Designing a nanobody against a Replication factor-A protein 1 N-terminal domain

A surface of strands and loops, with leucine, valine and alanine set among polar residues, poses a double problem: a binder must cover the greasy patches without stranding polar groups that would otherwise bond to water. Here that surface belongs to a Replication factor-A protein 1 N-terminal domain-containing protein from fabids, and the binder is a nanobody. All structures and binding outcomes are computed, not measured.

Target sequence: MPVHLTPNAISAIVAGDVNSKPLVQVLDIKLIGNAQERYSLLISDAVSAEQAMLATQLNDIVKTGRVKKGSVIQLIDYVCSPIKNRKFVLSLVLH

Starting nanobody: QVQLVESGGSLVQPGGSLRLSCAASGRTDSIIAMGWFRQAPGKEREFVAAIFWTGGITNYADSAKGRFTLSRDNTKNTVYLQMNSLKPDDTAVYYCAALLNPSRLDAPDKYDYWGQGTQVTVSS

Predicted starting complex, target first:
Amino acid sequence: MPVHLTPNAISAIVAGDVNSKPLVQVLDIKLIGNAQERYSLLISDAVSAEQAMLATQLNDIVKTGRVKKGSVIQLIDYVCSPIKNRKFVLSLVLH
Amino acid sequence: QVQLVESGGSLVQPGGSLRLSCAASGRTDSIIAMGWFRQAPGKEREFVAAIFWTGGITNYADSAKGRFTLSRDNTKNTVYLQMNSLKPDDTAVYYCAALLNPSRLDAPDKYDYWGQGTQVTVSS
């Protein structure tokens, strides 16, 4: 079955797109942070990879295994801060 | 700390086929993607194809689409580039490279480790 990711979605989001709902693939998931439980997702739009942080209200999608390495997810709500460290945070996804 | 070893480069006739291999060793658990690049004399290094380590999604340069197929052996940390319908313009040194930091797949300056290259010559 062909997987239809949204090419160039990552560069568009980094450049300020907040309206698209792209399909991306989860390449890796890491638990990060010393003070609070927080997940980092490595995501792909088929032409690039980028590190994204999962908003903590979404932690259960990872903890229950609904989103895992290899999953294709649709990004619904997200932000990419233009400031140093360029924080890419996923606030709502469909899986 | 990733070592990449290419093999399979050869002299072939136009229209021929060739299969390149790239074996990765060392700290391969950190690889995001493996890419193939090529460099002809007097030209800059050019993206050919890349494969994400997870999921196996491939990306091809326009010059490779329909003729080249990139695949991964899940058990050997090895990627293969099957090259069919070879043309004289495909003559180049082919390099395998490993991407360990998030970036675009087609940017050679973003790849962290490189093999030594294998020569492909397409000539009558």

Numbering runs sequentially along each chain. Every candidate changes the nanobody and is compared with the working design, the best so far.

1. Is Phe52 to Tyr with Gly55 to Phe, both in CDR2, worth synthesizing for tighter binding? No, it is predicted to bind far worse. Phe52 lies against target Leu27, Ser44, Ala46 and Ser48, while Gly55 grazes target Gln25. The candidate has no reliable pose, so either the new hydroxyl or the new ring could be responsible.

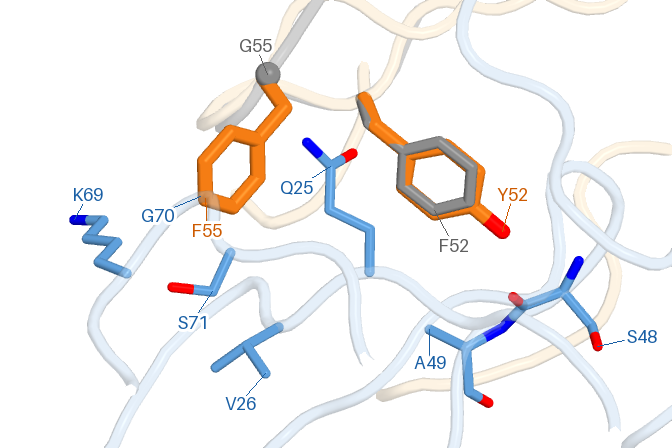
Phe52 to Tyr and Gly55 to Phe are overlaid on the earlier pose near target Gln25, Ser48 and Lys69, with old side chains gray, new ones orange and target residues blue. Here and below, any dashes link polar atoms that lie close in one sampled model; the discussion ignores those that don't recur across predictions.

2. Would dropping Ser103 to Arg, in CDR3, mean missing a better binder? No, predicted binding declines sharply. Ser103 makes a backbone-to-backbone hydrogen bond with target Ala49. With arginine the complex cannot be modelled confidently, perhaps because a long, charged side chain fits poorly so near the target's backbone.

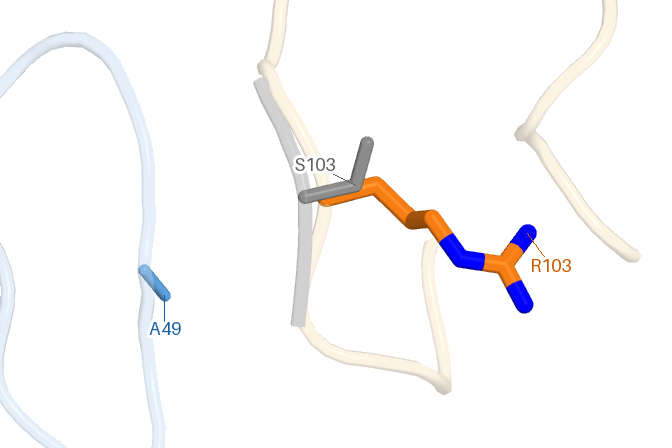
Ser103 to Arg is shown with target Ala49.

3. Is Ile57 to Gly, in CDR2, predicted to be better, worse or a tie? Much worse. Ile57 rests on target Leu5 and Ala46, and no convincing pose emerges without it. Glycine removes that hydrophobic cover and may also loosen the loop.

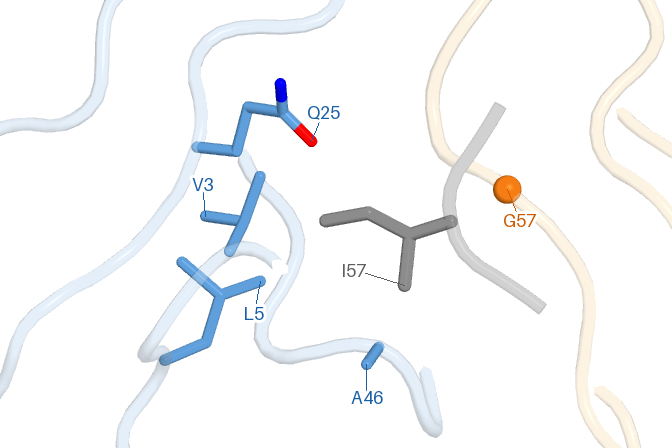
Ile57 to Gly is shown with target Val3, Leu5 and Ala46.

4. If Pro102 in CDR3 becomes Ile, does binding suffer? Yes, severely, in the prediction. Proline sits against target Leu42, Ala49 and Glu50, whereas isoleucine leaves the pose uncertain. Both are nonpolar, so proline's backbone-restraining ring may be what counts.

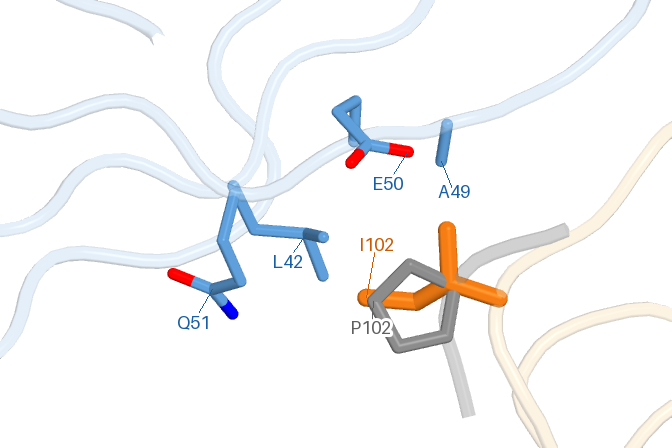
Pro102 to Ile is shown with target Leu42, Ala49 and Glu50.

5. Does Leu105 to Val, in CDR3, merit synthesis? Yes, it is expected to bind better. Both residues touch target Val47 and share a backbone hydrogen bond with it, so the contacts do not explain the gain. Valine's preference for an extended backbone may suit this pairing. Val105 enters the working design.

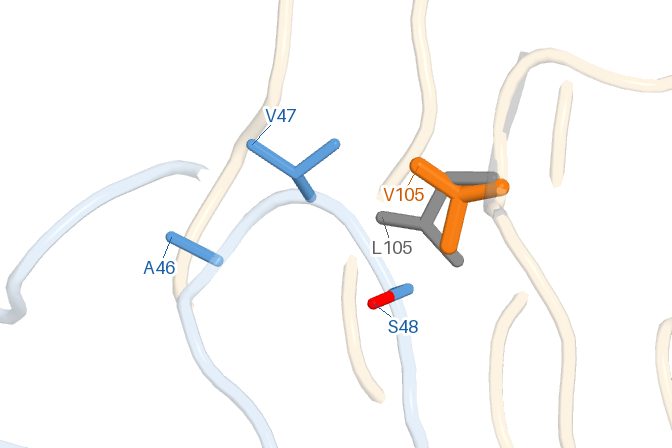
Leu105 to Val is shown with target Ala46, Val47 and Ser48.

6. Would leaving out Asn59 to Trp, in CDR2, cost us a better binder? No, modelled binding falls steeply. Asparagine hydrogen-bonds to the backbone of target Ala46. Tryptophan instead leans on target Pro7, Ala46 and Val47, and the nanobody's Pro102 loses contact with target Glu50. Added nonpolar surface apparently cannot replace the polar fit.

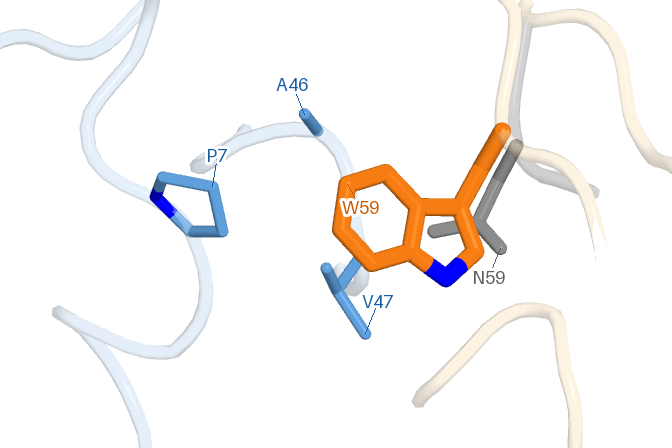
Asn59 to Trp is shown with target Pro7, Ala46 and Val47.

7. How does Thr54 to Val in CDR2, with Ser103 to Gly in CDR3, compare: better, worse or level? Better, by prediction. Valine gives up threonine's hydrogen bond to the backbone of target Leu27 but still packs against Leu27 and Lys69. Glycine keeps the backbone bond to target Ala49, while neighbouring Pro102 eases away from target Leu42 and Glu50. A greasier contact or a more adaptable backbone might help, but neither change is tested alone. Both join Val105 in the working design.

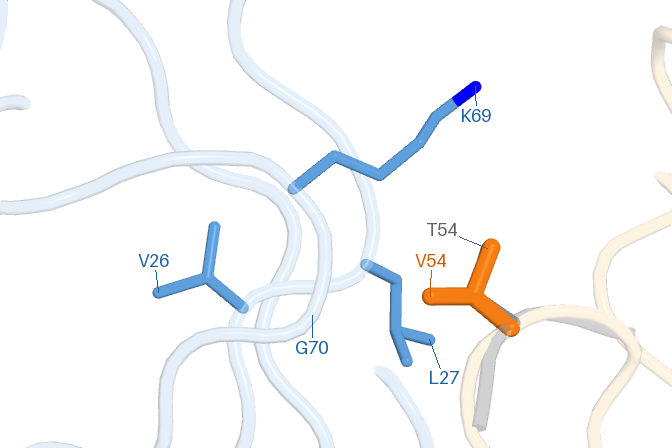
Thr54 to Val is shown with target Leu27 and Lys69.

8. Would binding suffer with Gly103 to Arg and Val105 to Leu? Yes, the predicted loss is large. These CDR3 positions pair with the backbone of target Ala49 and Val47, and the candidate has no dependable pose. Each new residue has already fared worse at its position, so both may contribute.

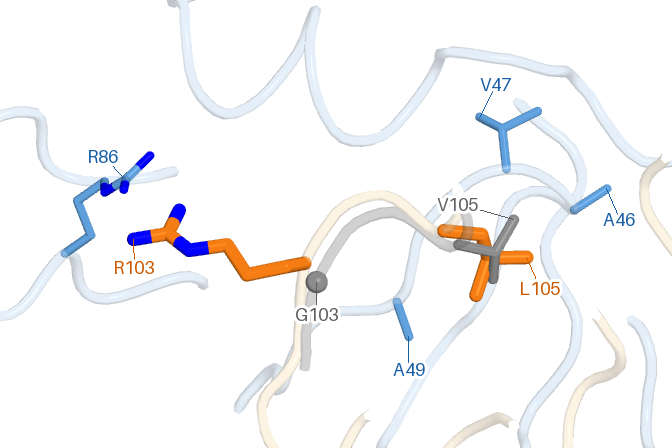
Gly103 to Arg and Val105 to Leu are shown with target Val47 and Ala49.

9. Is Val54 to Leu worth making for a tighter grip? No, it is predicted to bind worse. Leucine retains valine's contacts with target Leu27 and Lys69 and also reaches target Gly70. The extra reach brings no benefit, suggesting that this CDR2 position suits a shorter side chain.

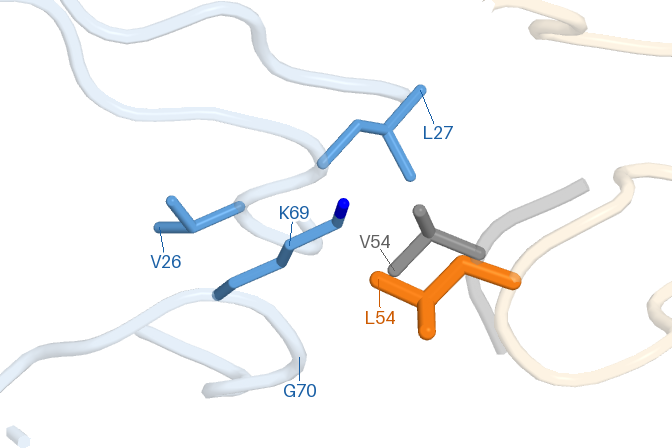
Val54 to Leu is shown with target Leu27, Lys69 and Gly70.

10. If we drop Ile32 to Pro in CDR1, paired with Arg104 to Lys in CDR3, do we miss an improvement? No, computed binding is far weaker. Position 32 still meets target Leu42. Lysine, like arginine, lies on target Ser48, and it restores a hydrogen bond to target Asn8 that arginine made in the starting design. Pro102 also regains target Glu50. These contacts leave the decline unexplained, though proline might distort CDR1.

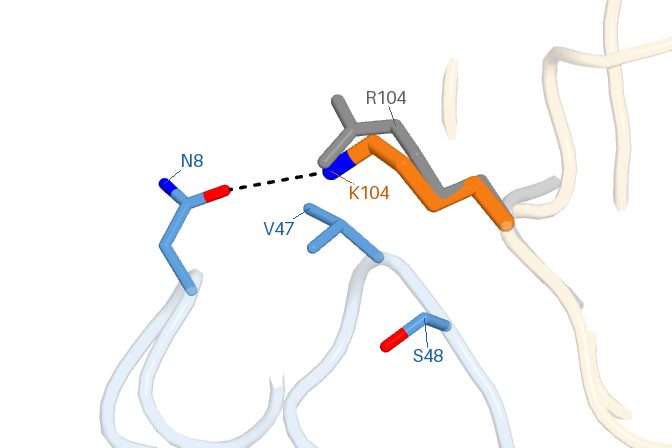
Arg104 to Lys is shown with target Asn8 and Ser48.

11. Would you call Gly55 to Glu better, worse or a tie? The prediction is far worse. Glycine only brushes target Gln25, yet glutamate yields no trustworthy pose. CDR2 may need a backbone shape that glycine adopts easily, or lack room for a charged side chain.

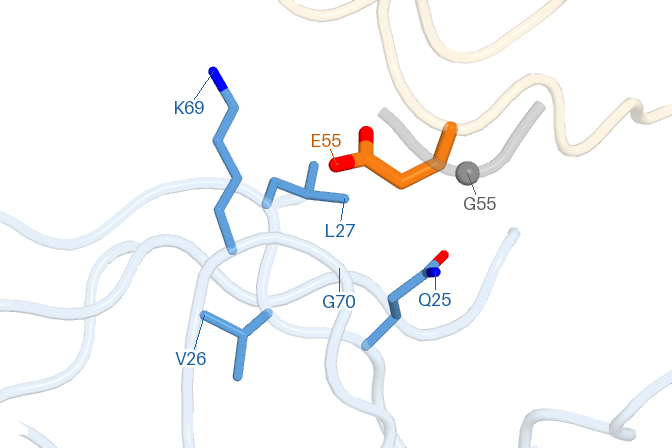
Gly55 to Glu is shown with target Gln25, Leu27 and Lys69.

12. Does binding suffer if Ile57 becomes Ala and Val105 becomes Leu? Yes, it is predicted to weaken. In CDR2, Ile57 now covers target Val3, Leu5 and Ala46, while alanine scarcely reaches Leu5. In CDR3, leucine keeps valine's backbone bond and packing with target Val47. Lost hydrophobic cover is a plausible cause, but the candidate also undoes an earlier gain.

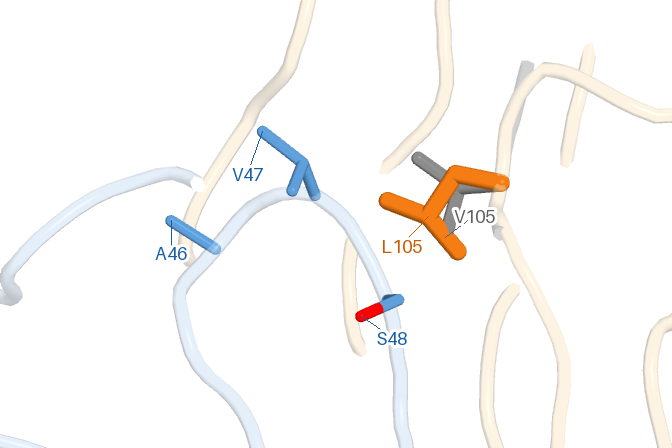
Val105 to Leu is shown with target Ala46, Val47 and Ser48.

13. Is Gly103 to Arg, on its own, worth synthesizing? No, it is expected to bind much worse. The backbone bond to target Ala49 survives, and Pro102 gains packing on target Leu42 and Ala49, so no lost contact accounts for this. Arginine has now fared badly in place of both serine and glycine, suggesting that its bulk or charge is unwelcome.

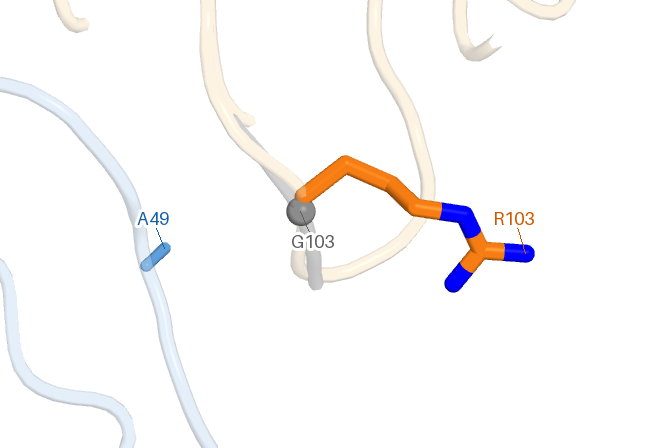
Gly103 to Arg is shown with target Ala49.

14. Would discarding Ile32 to Val with Gly55 to Pro mean overlooking a better binder? No, predicted binding drops a long way. In CDR1, valine preserves the contact with target Leu42. In CDR2, proline presses on target Gln25, which glycine only skims, and adjacent Val54 loses target Leu27. Proline may reshape the loop, although the two changes cannot be separated.

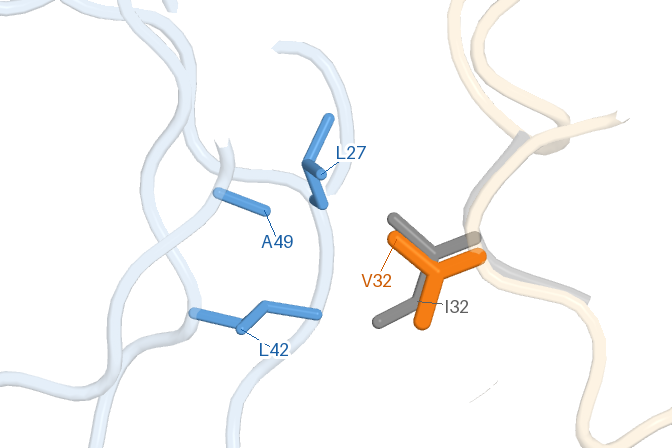
Ile32 to Val is shown with target Leu27, Leu42 and Ala49.

15. Does Pro102 to Phe come out better, worse or even? Worse, as modelled. Proline now only lightly touches target Leu42, Ala49, Glu50 and Gln51, whereas phenylalanine packs against Leu42, Glu50 and Gln51. Since fuller contact does not help, proline's value may again lie in shaping CDR3.

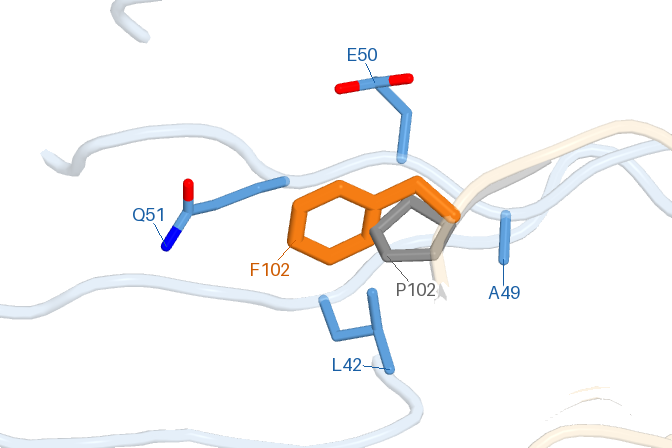
Pro102 to Phe is shown with target Leu42, Glu50 and Gln51.

16. Would Phe52 to Ile with Asn59 to Thr, both in CDR2, hurt binding? Yes, a large decline is predicted. Isoleucine holds target Leu27 and Ala46 but loses Ser44 and Ser48. Threonine keeps the hydrogen bond to the backbone of target Ala46, and Arg104 gains one to target Asn8. Losing the broad aromatic face seems the likelier cause, without being isolated.

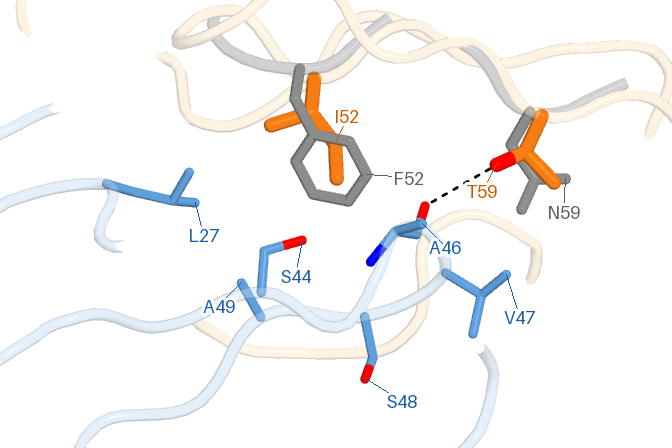
Phe52 to Ile and Asn59 to Thr are shown with target Leu27, Ser44, Ala46 and Ser48.

17. Should Pro102 to Arg be made in pursuit of tighter binding? No, it is predicted to bind worse. Replacing proline's light contacts, arginine packs on target Glu50 and forms a salt bridge with it, while Arg104 bonds to target Asn8. However, the new charge also approaches target Arg86. Repulsion may offset the attraction, and proline's restraint is lost, as with isoleucine and phenylalanine.

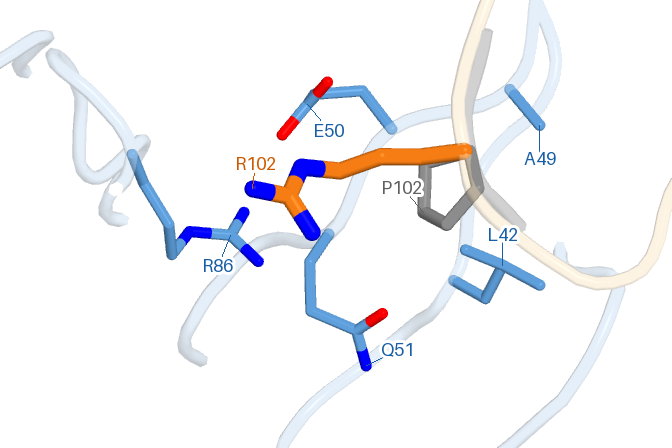
Pro102 to Arg is shown with target Glu50 and Arg86.

18. Do we miss a better binder by dropping Ile32 to Gln with Arg104 to Gln? No, expected binding is far poorer. Ile32 in CDR1 rests on target Leu42 and Arg104 in CDR3 on target Ser48, but the candidate cannot be placed with confidence. A polar amide beside leucine, or the loss of arginine's reach and charge, could be at fault.

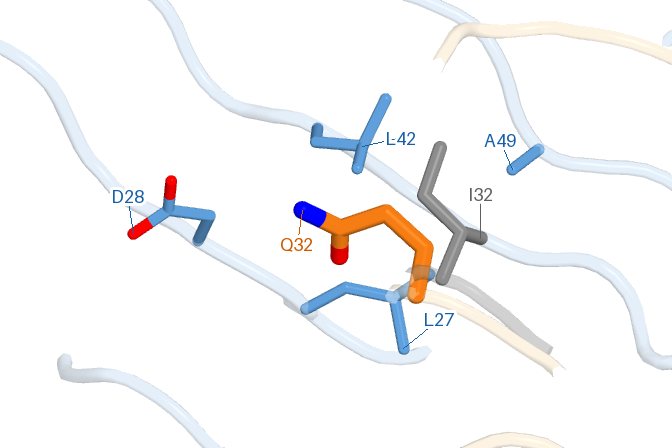
Ile32 to Gln is shown with target Leu27 and Leu42.

19. Is Phe52 to Tyr with Ile57 to Phe better, worse or tied? Far worse, the prediction says. These CDR2 residues together cover target Val3, Leu5, Leu27, Ser44, Ala46 and Ser48, and enlarging both leaves no credible pose. Crowding is possible, but neither change can be singled out.

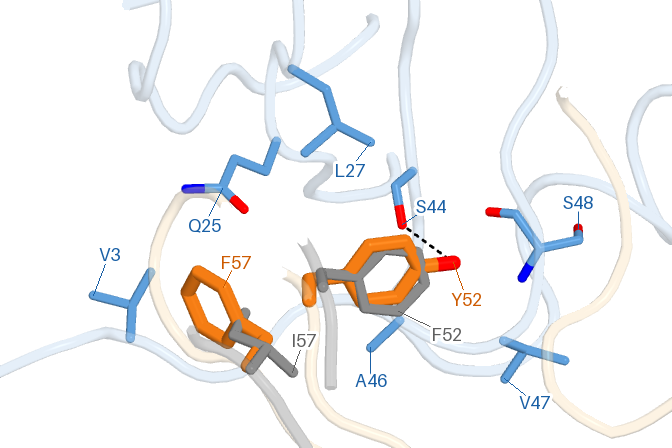
Phe52 to Tyr and Ile57 to Phe are shown with target Val3, Leu27, Ala46 and Ser48.

The best design overall is candidate 7, carrying Thr54 to Val, Ser103 to Gly and Leu105 to Val. It is predicted to bind far better than the start, with a confidently modelled interface.

Final nanobody: QVQLVESGGSLVQPGGSLRLSCAASGRTDSIIAMGWFRQAPGKEREFVAAIFWVGGITNYADSAKGRFTLSRDNTKNTVYLQMNSLKPDDTAVYYCAALLNPGRVDAPDKYDYWGQGTQVTVSS

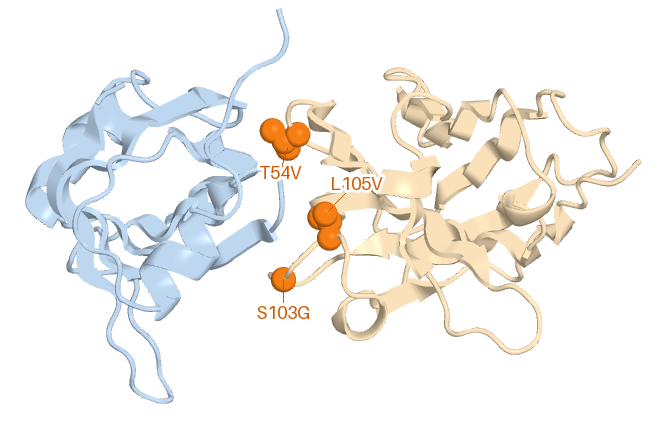
The final complex shows the target in pale blue, the nanobody in pale orange and the changed side chains as orange spheres.

What does this target want? The predictions favor hydrophobic cover from CDR2: Phe52 across target Leu27, Ser44, Ala46 and Ser48, Ile57 over target Val3, Leu5 and Ala46, and compact Val54 beside target Leu27 and Lys69. They also favor backbone hydrogen bonds to target Ala46, Val47 and Ala49, supplied by polar Asn59, short branched Val105 and tiny Gly103 respectively. Ile32 on target Leu42 and Arg104 on target Ser48 complete the interface. The preferences at 32, 52 and 104, and for glycine over serine at 103, rest only on paired changes.

The predictions argue for keeping Gly55 and Pro102, despite their light contacts, and against arginine at 103, tryptophan at 59, leucine at 54 or 105, and stripping back Ile57. On this surface, modelled binding seems to depend more on well-sized side chains and loop shape than on added contacts.